Shaping a nanobody against a 3-hydroxylacyl-ACP dehydratase

This site on a Desulfobacterales 3-hydroxylacyl-ACP dehydratase poses a mixed chemical problem: a helix with exposed nonpolar surface lies among strands, acidic side chains and arginines. A binder has to cover the greasy parts without leaving buried polar groups unpaired. The structures and binding verdicts here all come from computation, with no experiment behind them.

Target sequence: MNIEDLLPHRGRMRLIDTILEVDQAHAVTEATVAAQWPLTTAQGASPLVLIELAAQTAGVCFGWQELQKPVDLRDAARGWLVGVKKALFHIDRISFPSCIVTRTQTFLQVEQYKEIVATASLGERTIAEIHLQVLQADQSAFHDPAD

Starting nanobody: QVQLVESGGGLVQPGGSLRLSCAASGSISSFSIMGWYRQAPGKQRELVAHILASGFTKYADSVKGRFTISRDNAKNTVYLQMNSLKPEDTAVYYCNEQRIIFDGGGLLPGDGYDSWGQGTQVTVSS

The predicted pose of the binder on its target:
Amino acid sequence: MNIEDLLPHRGRMRLIDTILEVDQAHAVTEATVAAQWPLTTAQGASPLVLIELAAQTAGVCFGWQELQKPVDLRDAARGWLVGVKKALFHIDRISFPSCIVTRTQTFLQVEQYKEIVATASLGERTIAEIHLQVLQADQSAFHDPAD
Amino acid sequence: QVQLVESGGGLVQPGGSLRLSCAASGSISSFSIMGWYRQAPGKQRELVAHILASGFTKYADSVKGRFTISRDNAKNTVYLQMNSLKPEDTAVYYCNEQRIIFDGGGLLPGDGYDSWGQGTQVTVSS
């Protein structure tokens, strides 16, 4: 099995359908789980996909924060997941279709290191509790020298 | 990328009202964060209010209770109702669309872009 058969194309697949809320410290998004999502089978999606969904939701907040800066002060730096402190799943599989609401809150920020707490919900049911560790650095620091 | 055209600015007495409109040339997406910013002479541009497709709104403290942002998706238009206007509200008001771009370099987007209208002058003077 080729590893590229498990990965999306060259870009990251966007899971988020709608940004419901965003401000300085939090974001809320909505996404409908579909068969083209990563980590899916005929029986539904693995809850592990919710880690990626939480990361994309946190990214909404960080992207918005950058857009609030004057253009000449904006940083093209990207955030990289450097750890998952916690991932509790209260569901074994996510059926199609399912509308997931994801909430993230910046818990800690020290220089380029950030920690984000996230929850994912189906209706009023919390199905995941996730705590991400993110390092934000200059894009050049993580770019491969040649492709 | 949409083109944004503001209208509705003008000269008004303190305590008066104005309604600004921002027409977009294309569809305002569910990812668009639509906003009004203002810049007074000698000051930095500041956020006045923003609104999301969900209806979520956020206001600068200086305008809370006096200004209302709203959107009409069928008309691709965003409005700013400005009531109880004060001389310190005098500024050029800019409509803005912000989008967050997810492209495959990391877990968090490092990119986004904004589009700005040309601005409409609001002057509050006796």

Numbering is sequential along each chain, not an antibody scheme. Mutations are always in the nanobody, and each variant is compared with the reference, the best design so far.

1. In p.Ser30Asp + p.Ile33Val, the original CDR1 serine hydrogen-bonds to the target's Asp17 backbone and touches Thr18, while Ile33 rests on target Val22 and Trp64. The variant ranks worse and has no reliable pose. Placing an acid near Asp17 or shortening a hydrophobic contact could be responsible.

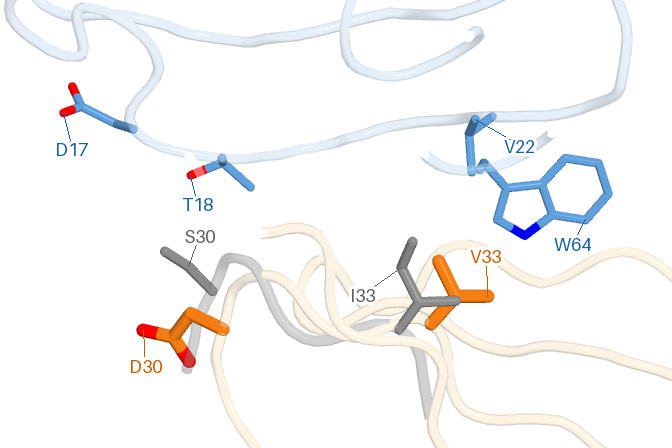
Close-up of p.Ser30Asp + p.Ile33Val, with old side chains gray, new ones orange, and target Asp17, Thr18, Val22 and Trp64 blue. Dashes in these pictures mark polar contacts in a single prediction; the text goes by what most predictions agree on, which may be fewer bonds.

2. With p.Ser30His + p.Phe31Leu, the same serine changes along with a ring lying against target Arg14, Ile16, Asp17 and Ile19. The pair is predicted to be tolerated, without gain. His30 only grazes the target, but Leu31 covers the old patch plus Thr18, suggesting that aromaticity is dispensable here.

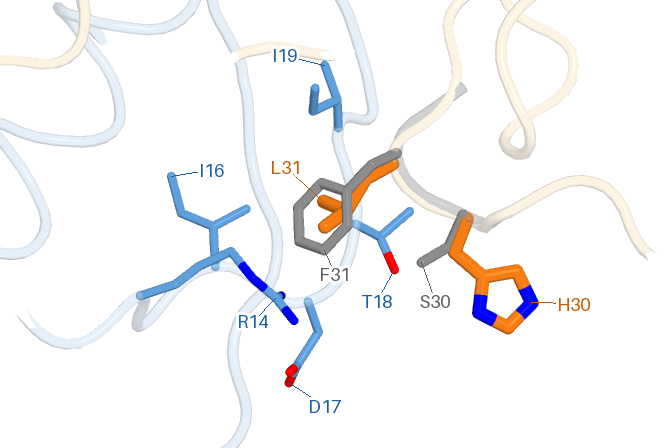
Mutations p.Ser30His + p.Phe31Leu beside target Arg14 and Ile16 through Ile19.

3. The pair p.Gln98Tyr + p.Ile100His alters CDR3 where it meets the helix. Gln98 hydrogen-bonds to target Trp64 and Gln68, and Ile100 sits against Gly63 and Trp64. By the model, this variant is much less likely to bind. Its placement is uncertain; the rings may be too bulky for this spot.

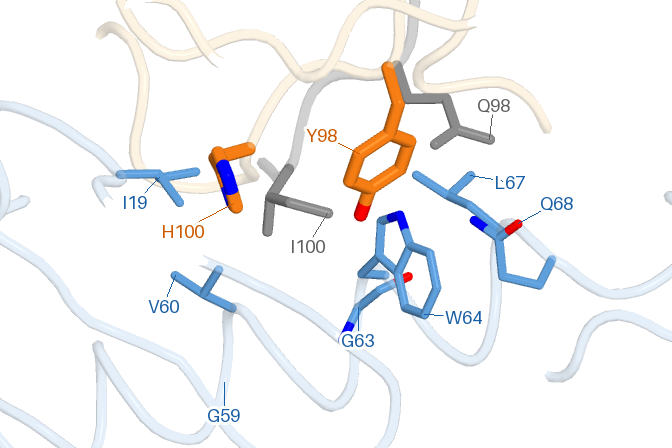
Mutations p.Gln98Tyr + p.Ile100His with target Gly63, Trp64, Leu67 and Gln68.

4. In p.Phe31Ile + p.Arg99Tyr, the ring on the target's Arg14 patch is replaced together with an arginine that just brushes target Leu67. Binding is predicted to weaken greatly, and no dependable pose emerges. Since leucine is accommodated at 31, isoleucine's branching or the change at 99 may be the trouble.

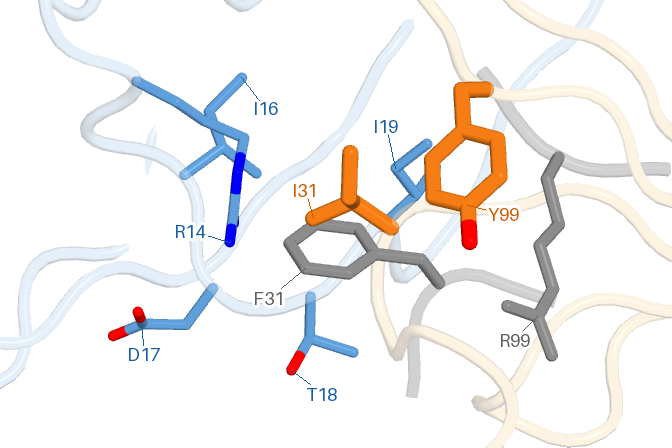
Mutations p.Phe31Ile + p.Arg99Tyr near target Arg14, Ile16, Asp17 and Ile19.

5. The mutations p.Lys58Glu + p.Asp114Tyr change two charges: Lys58 lies at the edge of target Asp23, and Asp114 forms a salt bridge with target Arg74. The result ranks far worse, with no settled binding mode. Plausibly, it sets acid against acid while giving up a favorable ion pair.

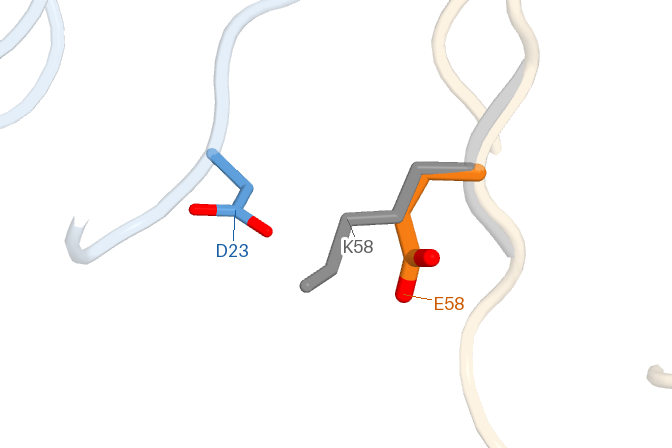
The p.Lys58Glu mutation beside target Asp23.

6. In p.Ser54His + p.Phe102Trp, the CDR2 serine hydrogen-bonds to the target's Leu20 backbone, and Phe102 nestles among target Arg14, Ile16, Gln56 and Val60. This pair is predicted to be damaging. The model cannot place it with confidence, perhaps because one or both larger side chains crowd their surroundings.

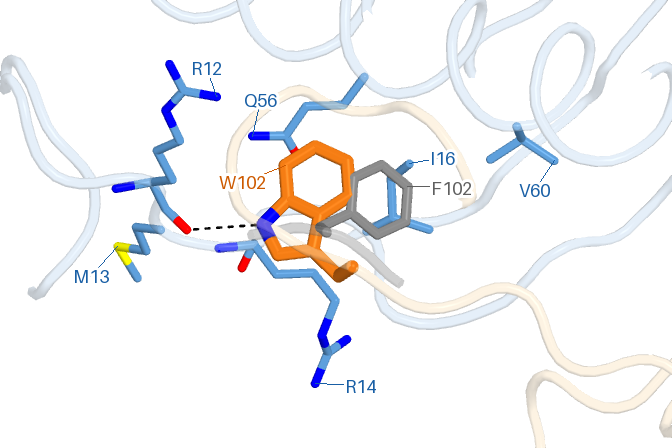
The p.Phe102Trp mutation among target Arg14, Ile16, Gln56 and Val60.

7. The pair p.Phe56Asn + p.Gly110Tyr replaces a ring resting on target Glu21 and a glycine skimming target Asp75 through Arg78. It ranks about level with the reference. Asn56 bonds to the Leu20 backbone, and Tyr110 reaches Gly59, Phe62 and Ala77 through Gly79. However, the nanobody's Ser54 loses its hydrogen bond and Leu52 some packing, which may cancel the gains.

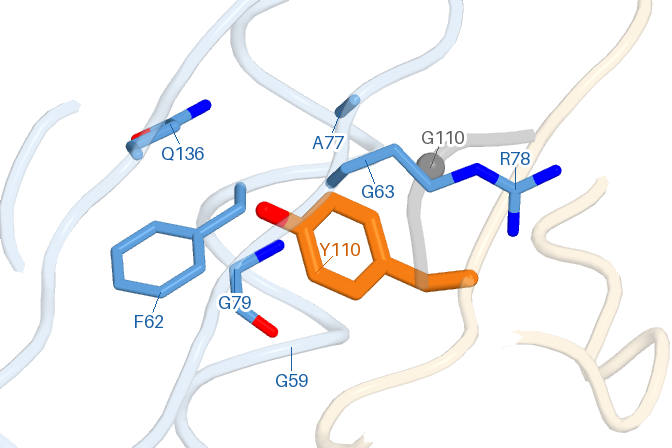
The p.Gly110Tyr mutation with target Gly59, Phe62, Ala77, Arg78 and Gly79.

8. With p.Phe31Asn + p.Ile101Glu, the ring against target Arg14, Ile16, Asp17 and Ile19 changes again, alongside an isoleucine with no lasting target contact. Binding is predicted to strengthen greatly, and this becomes the reference. Asn31 hydrogen-bonds to the backbone of Asp17 and Ile19, so an amide may suit this strand better than a hydrophobe. Glu101 has no consistent partner, though its share cannot be separated out.

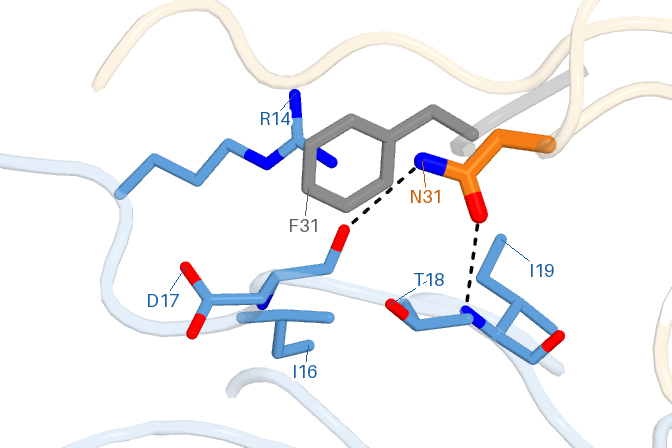
The p.Phe31Asn mutation beside target Asp17, Thr18 and Ile19.

9. In p.Phe56Ile + p.Tyr113Phe, the starting points are Phe56, now against target Glu21 and His26, and Tyr113, in glancing contact with target Leu67. The variant ranks far worse and lacks a trustworthy pose. The old contacts do little to explain so large a drop.

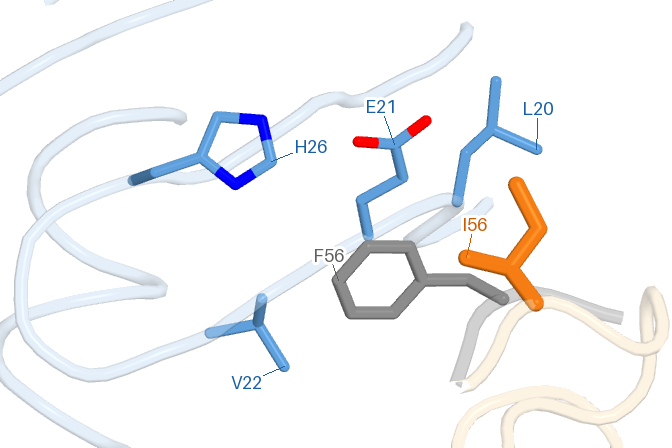
The p.Phe56Ile mutation near target Glu21 and His26.

10. The mutations p.Leu52Gly + p.Gly104Lys remove a side chain spanning target Ile19 through Val22 and add one where glycine brushes target Gly11 and Arg12. The model finds this design far less likely to bind. Neither new residue holds a contact, and the nanobody's Asn31 loses its backbone bonds, although Ser30 and Leu108 each gain a hydrogen bond. Losing leucine's packing probably loosens the grip on the strand.

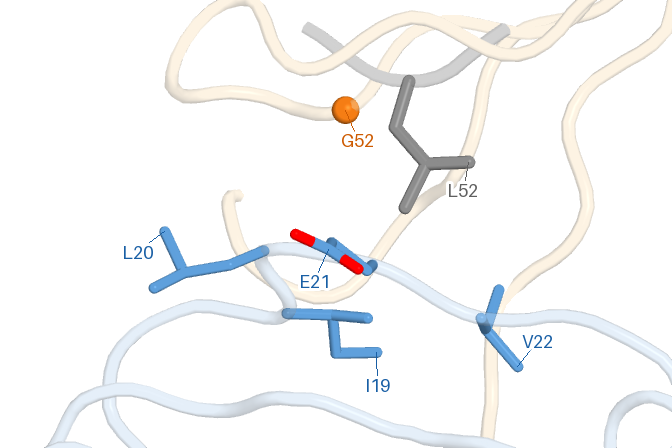
The p.Leu52Gly mutation opposite target Ile19 through Val22.

11. In p.Gly104Lys + p.Leu107Phe, the same glycine changes with a leucine touching target Ala55, Gly79, Trp80, Leu81 and Val134. Predicted binding is essentially unchanged. Lys104 grazes Arg12, and Phe107 keeps only Leu81. That tolerance points to p.Leu52Gly as the likelier culprit in variant 10.

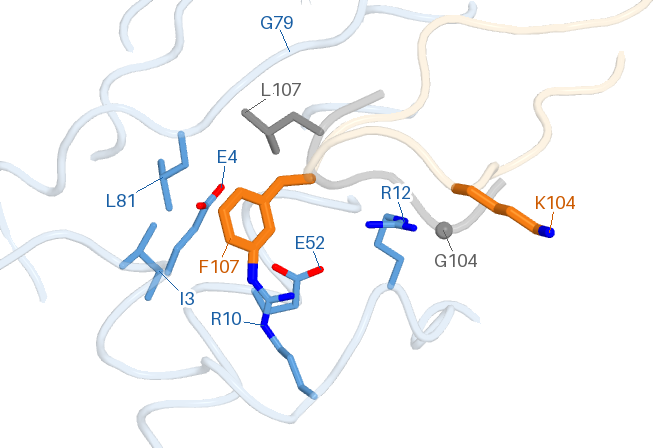
Mutations p.Gly104Lys + p.Leu107Phe with target Arg12, Gly79 and Leu81.

12. The pair p.Ile100Pro + p.Leu108Ser replaces Ile100, here against target Ile19, Val60, Gly63 and Trp64, and Leu108, which in this reference leans only on target Arg78. It is predicted to be advantageous and becomes the reference, retaining Asn31 and Glu101. Pro100 trades Val60 for Leu67, Ser108 adds a hydrogen bond to the Gly79 backbone, and the nanobody's Glu101 now forms a salt bridge with Arg14. Proline may brace CDR3 while serine secures it, but neither is tested alone.

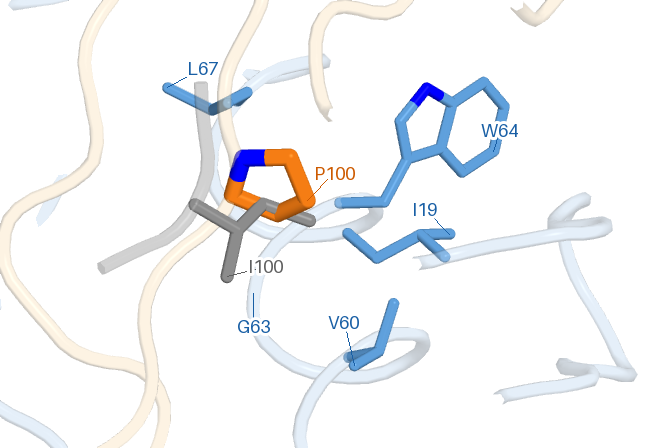
The p.Ile100Pro mutation with target Ile19, Val60, Gly63, Trp64 and Leu67.

13. In p.Phe102Asn + p.Gly106Trp, Phe102 starts among target Arg14, Ile16, Gln56, Gly59 and Val60, and Gly106 shares a backbone hydrogen bond with Gly59. The predicted damage is severe, and no convincing pose remains. Asparagine probably underfills the ring's site, while tryptophan may block the loop's close approach to the helix.

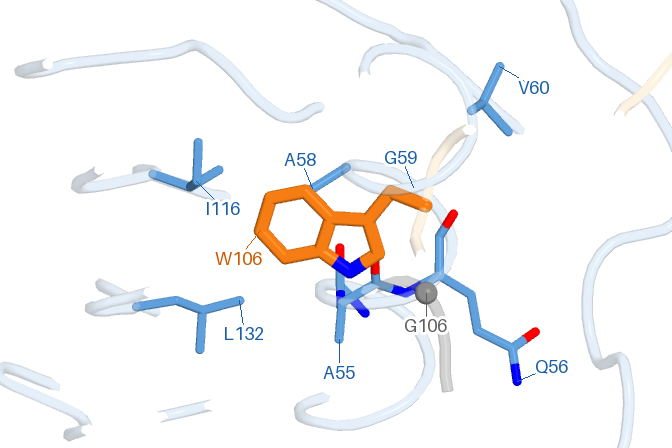
The p.Gly106Trp mutation near target Ala55, Gln56, Ala58 and Gly59.

14. With p.Phe56Leu + p.Glu101Pro, the ring on target Glu21 and His26 is exchanged along with the acid paired to target Arg14. The variant ranks far worse. Leu56 keeps only Glu21, Pro101 touches Gly63, and the nanobody's Asn31 loses its backbone bonds. Extra packing elsewhere in CDR3 apparently cannot make up for the missing polar contacts.

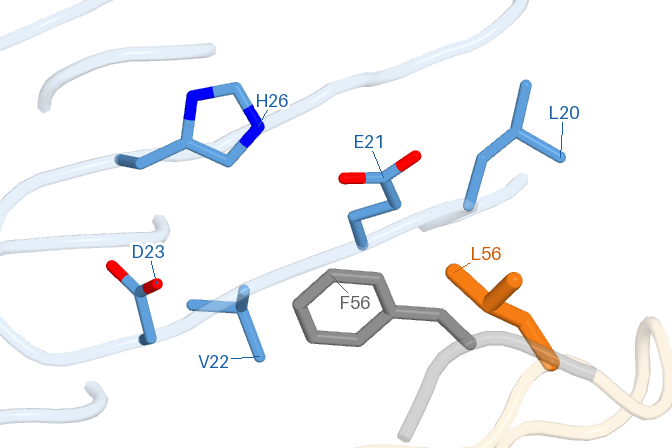
The p.Phe56Leu mutation beside target Glu21 and His26.

15. The mutations p.Leu52Ile + p.Ser54Asp affect the leucine along target Ile19 through Val22 and the serine bonded to the Leu20 backbone. Modelled binding weakens sharply, leaving the pose unresolved. Isoleucine may fit the strand poorly, or aspartate may be repelled by nearby target Glu21.

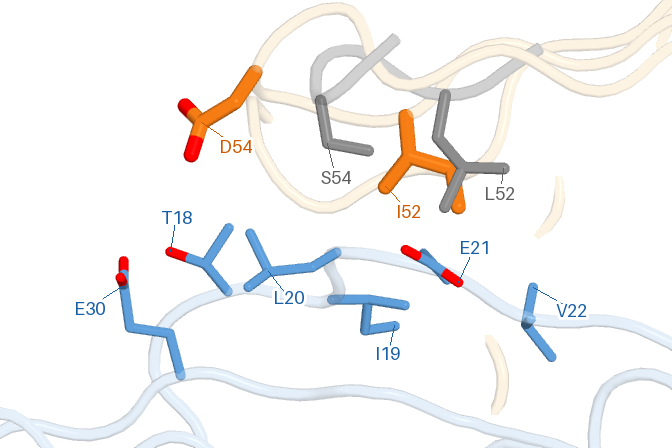
Mutations p.Leu52Ile + p.Ser54Asp with target Ile19 through Val22.

16. In p.Leu52Phe + p.Ser108Ala, that leucine changes together with the serine that touches target Arg78 and bonds to Gly79. By the model, the variant is much less likely to bind. Phe52 misses Ile19, and Ala108 loses the hydrogen bond. The nanobody's Ser30 takes over the Asp17 bond from Asn31, and its Ile33 leaves Trp64, suggesting that the larger ring displaces CDR1.

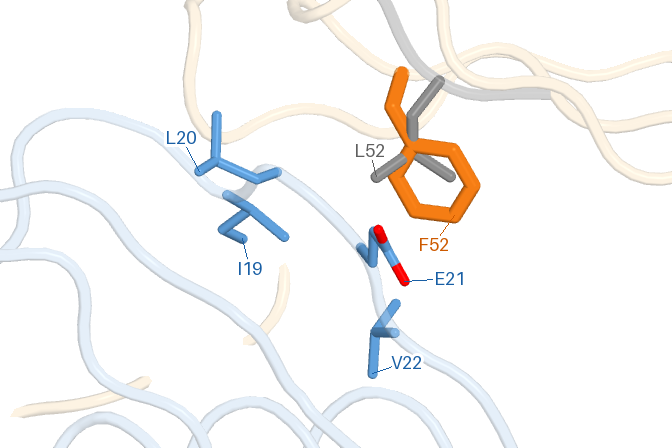
The p.Leu52Phe mutation against target Ile19 through Val22.

The best design is variant 12, carrying p.Phe31Asn + p.Ile100Pro + p.Ile101Glu + p.Leu108Ser. It ranks far better than the start, and its interface is predicted with confidence.

Final nanobody: QVQLVESGGGLVQPGGSLRLSCAASGSISSNSIMGWYRQAPGKQRELVAHILASGFTKYADSVKGRFTISRDNAKNTVYLQMNSLKPEDTAVYYCNEQRPEFDGGGLSPGDGYDSWGQGTQVTVSS

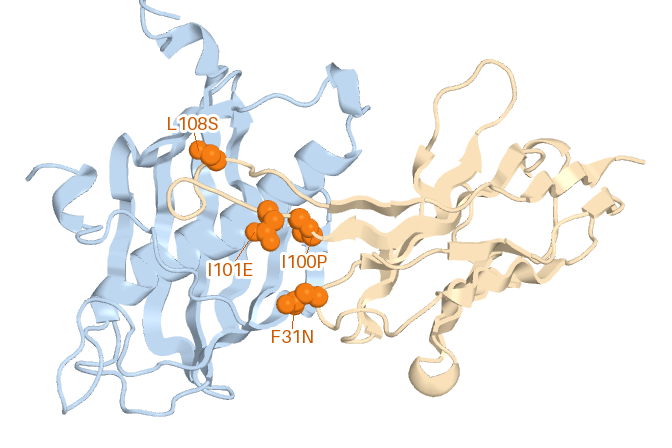
The whole final complex, with the target pale blue, the nanobody pale orange and the side chains that differ from the start as orange spheres.

The predictions favor small polar side chains wherever the target offers backbone: Asn31 for target Asp17 and Ile19, Ser54 for Leu20, and Ser108 for Gly79. They favor well-fitted nonpolar packing nearby, with Leu52 on the strand, Ile33 and Pro100 against target Trp64, and Phe102 between target Ile16 and Val60. Gln98 supplies hydrogen bonds to the helix, and Gly106 lets CDR3 lie close to it. Complementary charges complete the interface, pairing nanobody Lys58, Glu101 and Asp114 with target Asp23, Arg14 and Arg74, respectively.

The model disfavors variants that replace Leu52 or Phe102, add bulk against the helix at 98, 100 or 106, put acids near the acidic strand, or remove salt bridges. Positions 104, 107 and 110 appear more forgiving. Because every variant changes two residues, these preferences for individual positions remain inferences.